# Reading the interface between a minibinder and a bacterial UPF0102 protein

The starting design was a 63-residue minibinder that laid its second and third helices against a helix of its target, the bacterial UPF0102 protein A3G24_03390.

Target sequence: MNRRGEAAESLAAAFLQARGLTVTERNYRCRFGEIDIVARDGATLVFVEVRRRKSDAFGGPAESITAAKRAKIIRAARHYLSRRRSAPPCRFDAVLIHGEPPRIEWIRNAFGE

Starting binder: MSAIEKKLRKMDDNQLYIAAAKVTQIIEGLKKSKGAGSARNKRLVRKYAKIFDMIVRILKERQ

Structure prediction before any mutation:
């Protein structure tokens, strides 16, 4: 991961922790895809995609996560869960970071299966 | 209240998130450096970890 992606991911992790989540893992990778942040919101396991845009284009639309990217994240999450004894409830969130200075937007339940 | 805490409490939430991210990057850099096991680096990691915890505490108080 380059320095820009690492900085954005660190910012997202700090934000989520301040919102009461526990960050349990970062940069999970497997043959099916990758997950930027794995966190817990109480009993719920939260898989988080982090997106960074330096330029907001002064009000441009938030970048959406493509169907192909969502499929990869879902497959990676299934692999993550397959390695555990039990499967807790889970959800997929997104953290969007845009502009300079960076501004943070958190989208709960950004996508599903 | 420490001087560091007073300075942090003057920051808005966005500035605090940015500061927390920078502290995390510093800690990671110290852990990856050739001096990672040294007493100096361990002291610095503990110092920055305390600052990170302080930032998170302030942000939680504001929620």
């Amino acid at each position: 991961m380059n320095r820009r992606g690492e900085a954005a991911e660190s910012l997202a992790a700090a934000f989520l922790q301040a919102r009461g989540l526990t960050v349990t893992e970062r940069n999970y990778r497997c043959r099916f895809g990758e997950i930027d942040i794995v966190a817990r919101d109480g009993a719920t396991l939260v898989f988080v995609e982090v997106r960074r845009r330096k330029s907001d284009a002064f009000g441009g639309p938030a970048e959406s996560i493509t169907a192909a990217k969502r499929a990869k994240i879902i497959r990676a999450a299934r692999h993550y869960l397959s390695r555990r004894r039990s499967a807790p409830p889970c959800r997929f969130d997104a953290v969007l970071i845009h502009g300079e200075p960076p501004r943070i937007e958190w989208i709960r339940n950004a996508f599903g299966e | 209240m420490s001087a560091i805490e007073k300075k942090l409490r003057k920051m808005d939430d966005n500035q605090l998130y940015i500061a927390a991210a920078k502290v995390t990057q510093i800690i990671e850099g110290l852990k990856k450096s050739k001096g990672a096991g040294s007493a100096r680096n361990k002291r610095l990691v503990r110092k920055y970890a305390k600052i990170f915890d302080m930032i998170v505490r302030i942000l939680k108080e504001r929620q």

On binder helix 2, Tyr17 rested against target Phe15 and Ile104, while Ala21, Thr24 and Gln25 covered target Ala7, Ser10 and Leu11. Target Pro102 touched binder Ile18 and made a backbone hydrogen bond with binder Asn14. On helix 3, Phe52 met target Ala14 and Gln17, while Leu59, Lys60 and the terminal Gln63 gathered around target Ala18 and Arg19.

All structures and outcomes here are computational predictions, untested by experiment. Each step made substitutions in the template, meaning the best binder so far.

## The contact face and its margins

The first step changed asparagine 14 to histidine, alanine 21 to valine and phenylalanine 52 to methionine. In silico, affinity fell far below the template's. Three contact sites had changed at once and no reliable binding arrangement emerged, so the cause stayed open.

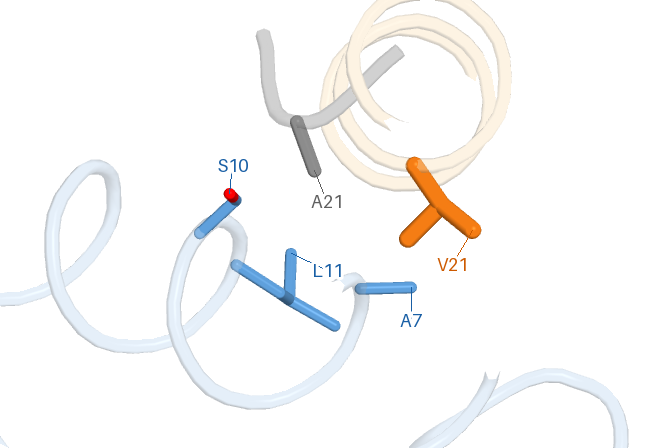
Alanine 21 to valine, with the old side chain in gray, the new one in orange, and target Ala7, Ser10 and Leu11 in blue. The close-ups each come from a single predicted structure, whose polar contacts are dashed; the description keeps to bonds found in a majority of the models.

The mutant with isoleucine 4 to leucine and phenylalanine 52 to tyrosine was predicted to bind far more avidly, and became the template. Tyrosine adds a hydroxyl to the ring, and Tyr52 formed a hydrogen bond with target Gln17. Binder Tyr17 gained contact with target Ala14, and binder Val56 with target Gln17, although binder Gln63 lost its bond to the target backbone. Position 4 made no lasting contact either way, so Tyr52 was the likelier contributor, though it was never tested alone.

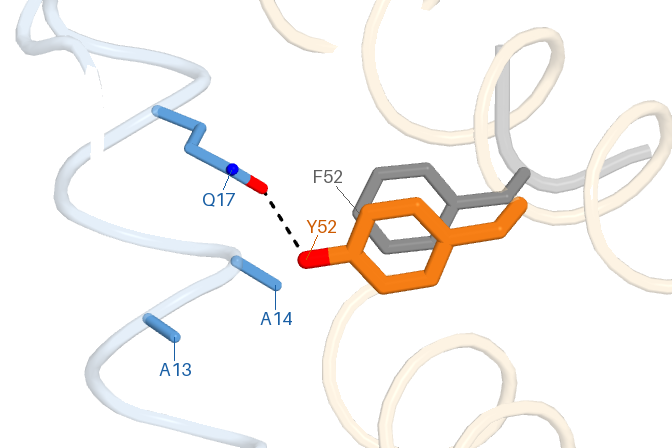
Phenylalanine 52 to tyrosine, beside target Ala13, Ala14 and Gln17.

Changing glutamate 28 to alanine was expected to leave binding about the same. Neither side chain steadily engaged the target, and the template kept its glutamate.

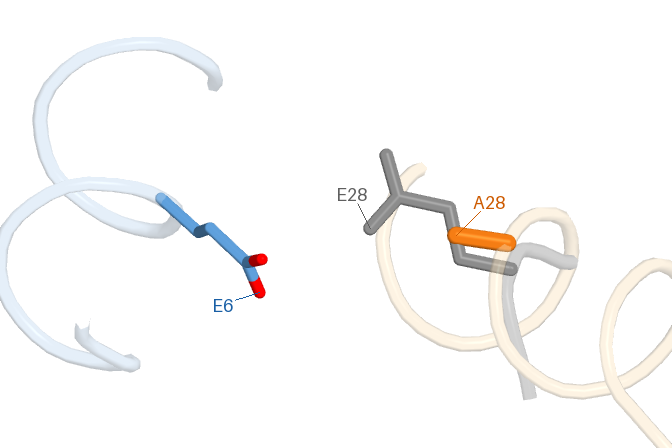
Glutamate 28 to alanine, with target Glu6.

## Around binder Tyr17 and Ala20

Tyrosine 17 to arginine with glutamine 25 to valine rendered the modelled binder far less potent, with no dependable placement. Binder Gln25 had only grazed target Arg3 and Ala7, whereas Tyr17 had covered target Ala14, Phe15 and Ile104. A charged group plausibly suited that nonpolar patch poorly.

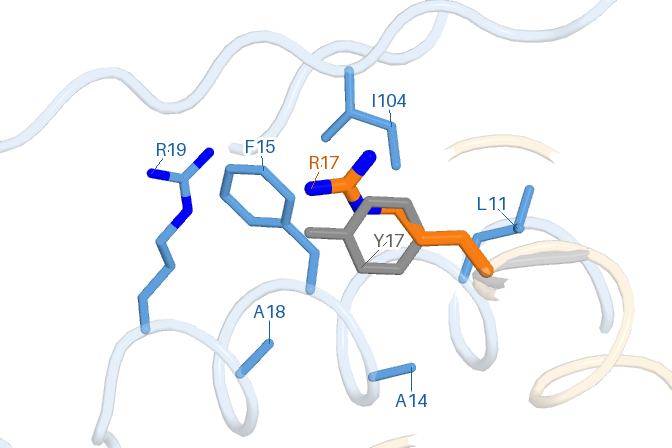
Tyrosine 17 to arginine, overlaid on the template's pose near target Ala14, Phe15 and Ile104.

With alanine 20 to phenylalanine, the target was predicted to find the binder a much looser partner. The alanine had just brushed target Ala14, and the variant could not be placed with confidence. There was probably too little room between the helices for a ring: a light contact need not mean an empty pocket.

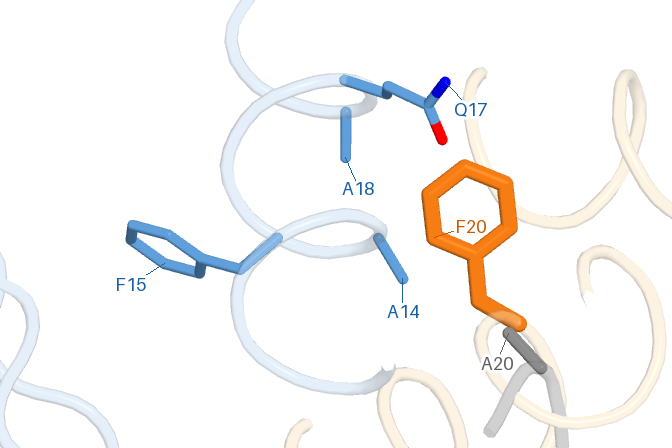
Alanine 20 to phenylalanine, beside target Ala14, Phe15, Gln17 and Ala18.

Next came tyrosine 17 to lysine, alanine 21 to lysine and lysine 60 to isoleucine. Computed affinity declined sharply. The complex was uncertain, but two new charges fell on previously packed positions, including Ala21's spot against target Ser10 and Leu11. Burying them may have been costly.

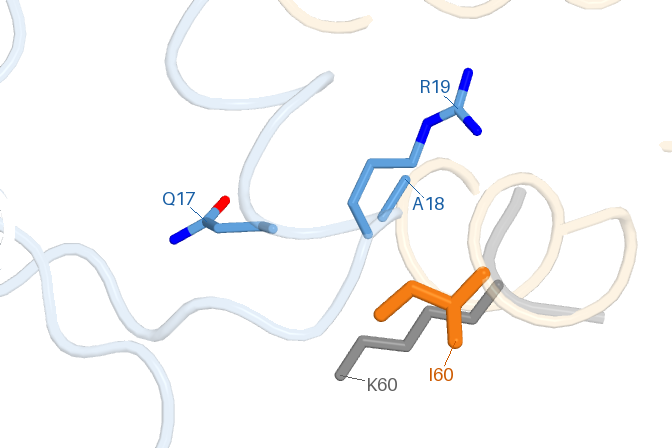
Lysine 60 to isoleucine, overlaid on the template's pose near target Gln17, Ala18 and Arg19.

## Helix 3, the tail and their neighbors on helix 2

The lysine 60 to arginine mutant was predicted to bind much as the template did. Arginine preserved the positive charge and the contact with target Ala18, and added a hydrogen bond to the backbone of target Gln17. That extra bond brought no evident benefit, and Lys60 stayed.

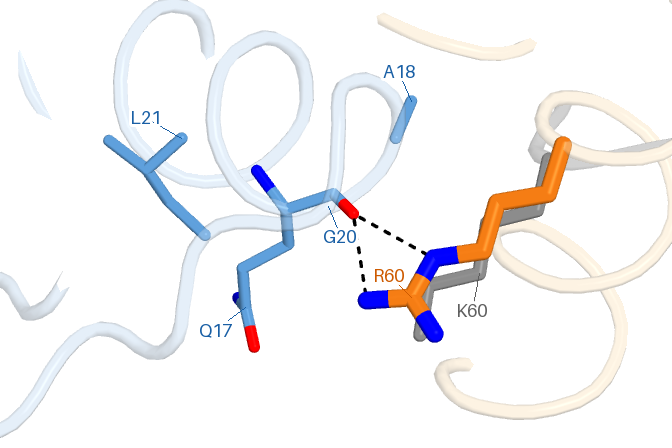
Lysine 60 to arginine, beside target Gln17 and Ala18.

Adding asparagine 14 to aspartate, alanine 21 to leucine and threonine 24 to glutamine made predicted binding far weaker, leaving no trustworthy structure. Aspartate lacks the amide that could donate a hydrogen bond to target Pro102, and the two larger side chains may have crowded target Ser10. This step could not separate those explanations.

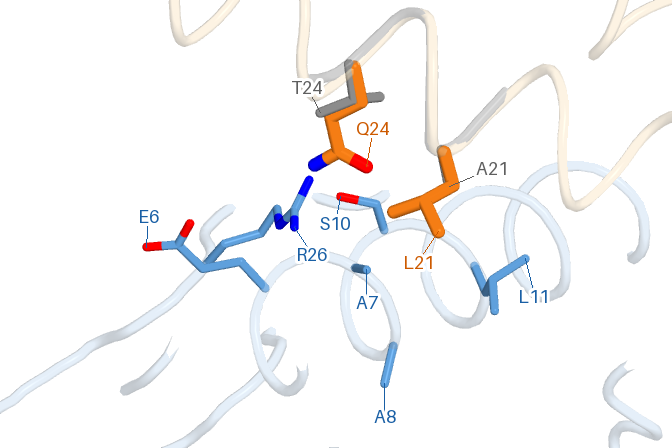
Alanine 21 to leucine and threonine 24 to glutamine, overlaid on the template's pose near target Ser10 and Leu11.

Threonine 24 to glutamine with valine 56 to lysine left the binder far less potent in the prediction, and its position unresolved. The old residues, both compact and branched, had leaned on target Ser10 and Gln17 respectively. Longer, flexible replacements may have fitted poorly at either site.

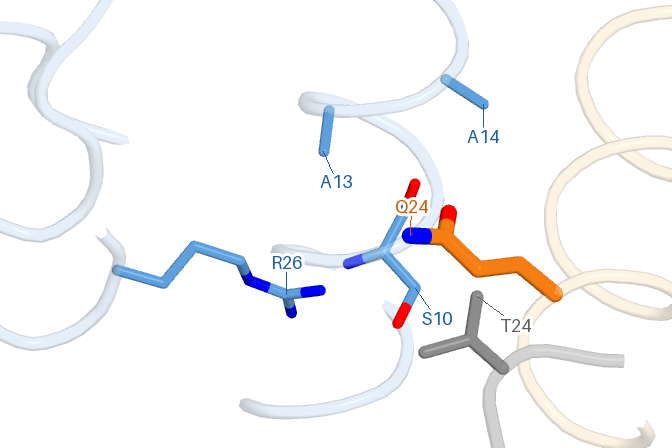
Threonine 24 to glutamine, beside target Ser10, Ala13, Ala14 and Arg26.

With lysine 60 to leucine and glutamine 63 to aspartate, the binder was expected to be a much looser partner. In the template, Lys60 touched target Ala18 and Gln63 hydrogen-bonded to target Arg19. An aspartate near that arginine might look attractive, but no credible complex formed, and the old contacts did not explain why.

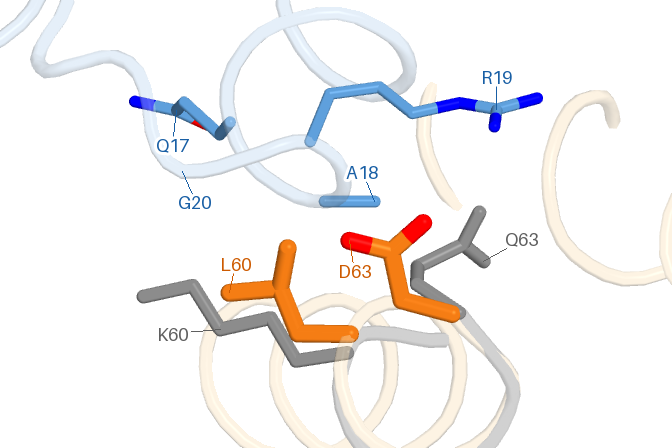
Lysine 60 to leucine and glutamine 63 to aspartate, overlaid on the template's pose near target Ala18 and Arg19.

Another step paired tyrosine 17 to tryptophan with tyrosine 52 to histidine. In silico, affinity dropped steeply, and the binding mode became unclear. Keeping both positions aromatic was not enough. Tryptophan may have been too bulky beside target Phe15, or histidine too short to reproduce the bond to target Gln17.

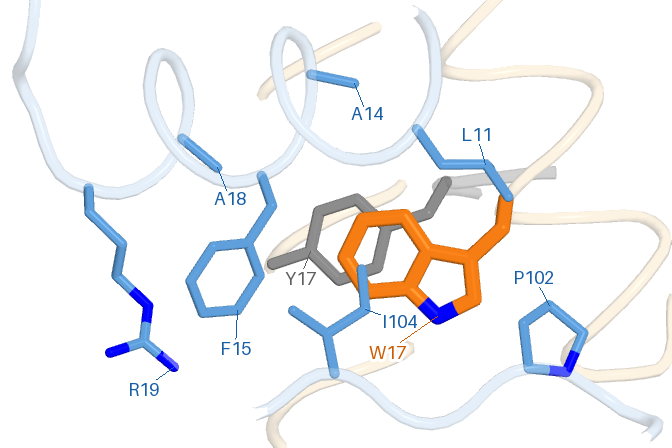
Tyrosine 17 to tryptophan, beside target Ala14, Phe15 and Ile104.

The leucine 59 to isoleucine mutant was predicted to bind far less avidly, with no convincing fit. Leu59 had rested on target Ala18. Isoleucine is the same size but branches closer to the backbone, suggesting that shape mattered here as well as hydrophobicity.

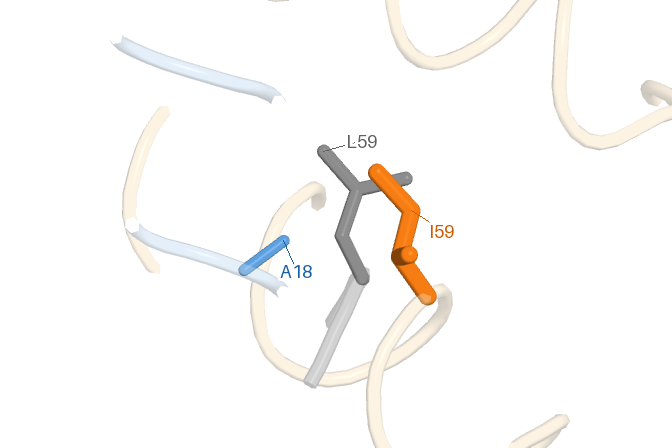
Leucine 59 to isoleucine, with target Ala18.

## The early turns of helix 2

Combining asparagine 14 to tryptophan, alanine 20 to phenylalanine and lysine 60 to tyrosine made computed binding much weaker. Rings replaced residues that had met target Pro102, Ala14 and Ala18, and the resulting geometry was unreliable. Phe20 had already been damaging alone, so this said little about the other two.

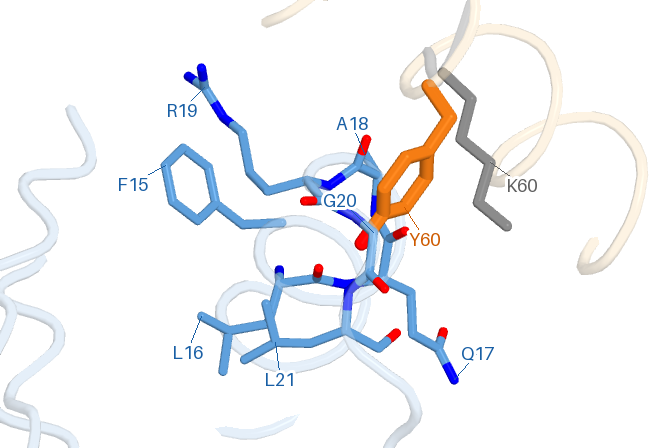
Lysine 60 to tyrosine, overlaid on the template's pose near target Gln17, Ala18 and Arg19.

Tyrosine 17 to arginine, alanine 20 to glycine and glutamine 25 to serine rendered the modelled binder far less potent, without a settled orientation. The ring against target Phe15 and Ile104 was again missing. The other two positions had made only faint contacts, though glycine may also have destabilized the helix.

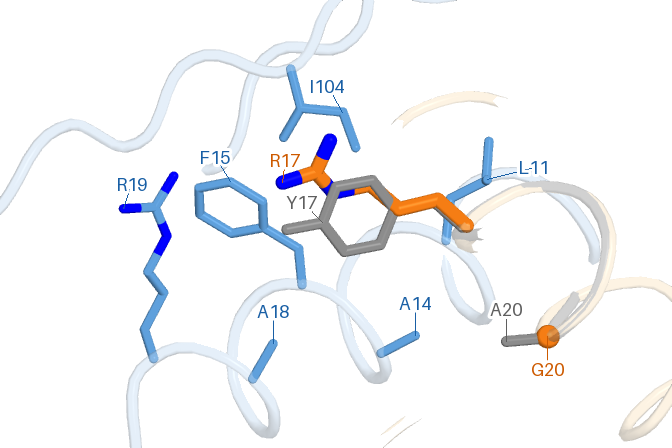
Tyrosine 17 to arginine and alanine 20 to glycine, overlaid on the template's pose near target Ala14, Phe15 and Ile104.

With asparagine 14 to tyrosine and isoleucine 18 to threonine, the target was predicted to find a far looser partner. Binder Tyr14 lay against target Pro102 without the old hydrogen bond, while Thr18 gave up that proline and only skimmed target Leu11. Binder Leu59 also lost contact with target Ala18. Together, the substitutions seemed to disturb the seating of both helices.

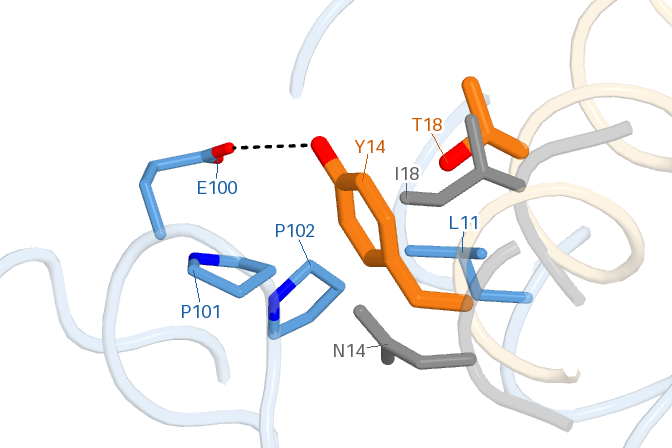
Asparagine 14 to tyrosine and isoleucine 18 to threonine, beside target Leu11, Pro101 and Pro102.

## The target helix and its flanks

Valine 56 to isoleucine improved computed affinity greatly, and this variant became the template. Valine had touched target Gln17, and isoleucine kept that contact while also reaching target Ala14. Its one extra carbon probably filled a small gap between the helices.

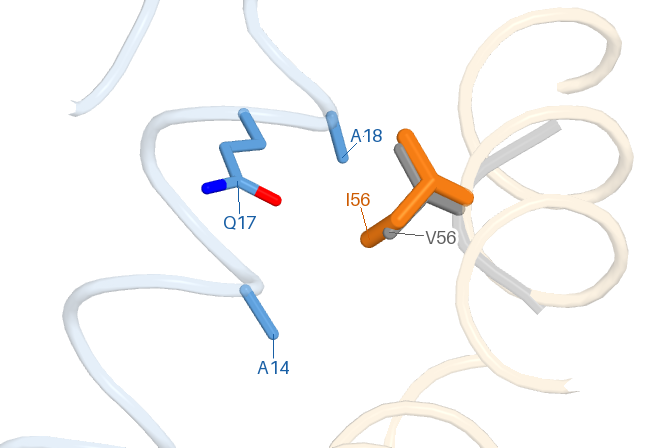
Valine 56 to isoleucine, beside target Ala14, Gln17 and Ala18.

The mutant with asparagine 14 to glutamine, threonine 24 to aspartate and glutamate 28 to arginine was predicted to bind more avidly than that template, and was kept. Binder Asn14 had by then only grazed target Pro101 and Pro102; the longer glutamine rested on the first and hydrogen-bonded to the backbone of the second.

Binder Asp24 retained threonine's contact with target Ser10, adding a hydrogen bond to it and a salt bridge to target Arg26. Where Glu28 had no steady partner, Arg28 formed a salt bridge with target Glu9 and a hydrogen bond with target Asn27, though it also lay against the like-charged target Arg26. Binder Tyr17 and Gln25 gained packing against target Ala18 and Ala7, respectively. The polar network plausibly helped, but no single substitution could be credited.

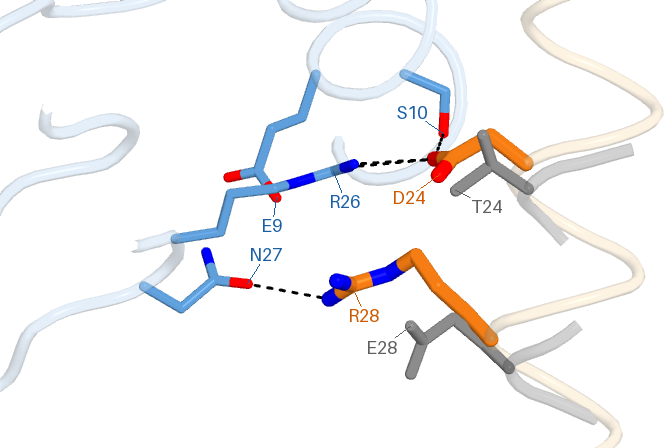
Threonine 24 to aspartate and glutamate 28 to arginine, beside target Glu9, Ser10, Arg26 and Asn27.

## The whole interface

That variant was the best overall, with a confidently modelled interface and predicted binding far better than the starting design's. It carried the new residues Leu4, Gln14, Asp24, Arg28, Tyr52 and Ile56.

Final binder: MSALEKKLRKMDDQQLYIAAAKVDQIIRGLKKSKGAGSARNKRLVRKYAKIYDMIIRILKERQ

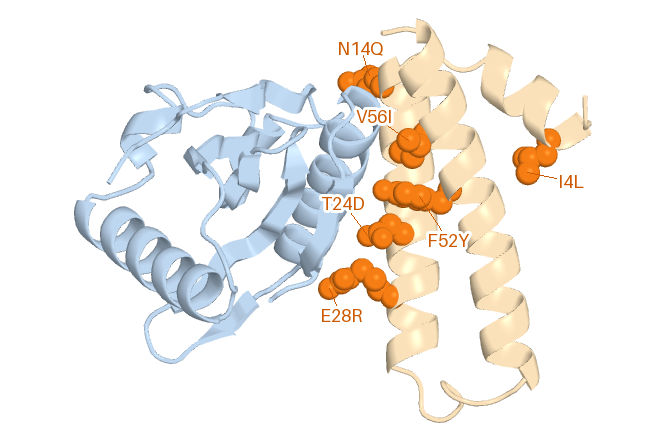
The final complex, with the target in pale blue, the binder in pale orange and side chains that differ from the start as orange spheres.

Against this target, the predictions favored a closely fitted, largely nonpolar center. On the binder, that meant tyrosine at 17 over target Phe15 and Ile104, small alanines at 20 and 21, tyrosine at 52 and isoleucine at 56 against target Ala14 and Gln17, and leucine at 59 on target Ala18. Single substitutions supported the choices at 20, 56 and 59; the others were inferred from combinations.

At the edges, they favored an amide at binder position 14 and a nonpolar residue at 18 beside target Pro102. Complementary charges also featured, with binder Asp24, Arg28 and the original Lys32 facing target Arg26, Glu9 and Glu6. Lysine or arginine served at 60, with glutamine at 63 toward target Arg19. The predictions argued against bulk at 20 and isoleucine at 59 and, less directly, against larger residues at 21, glutamine at 24 and positive charges at 17 or 56.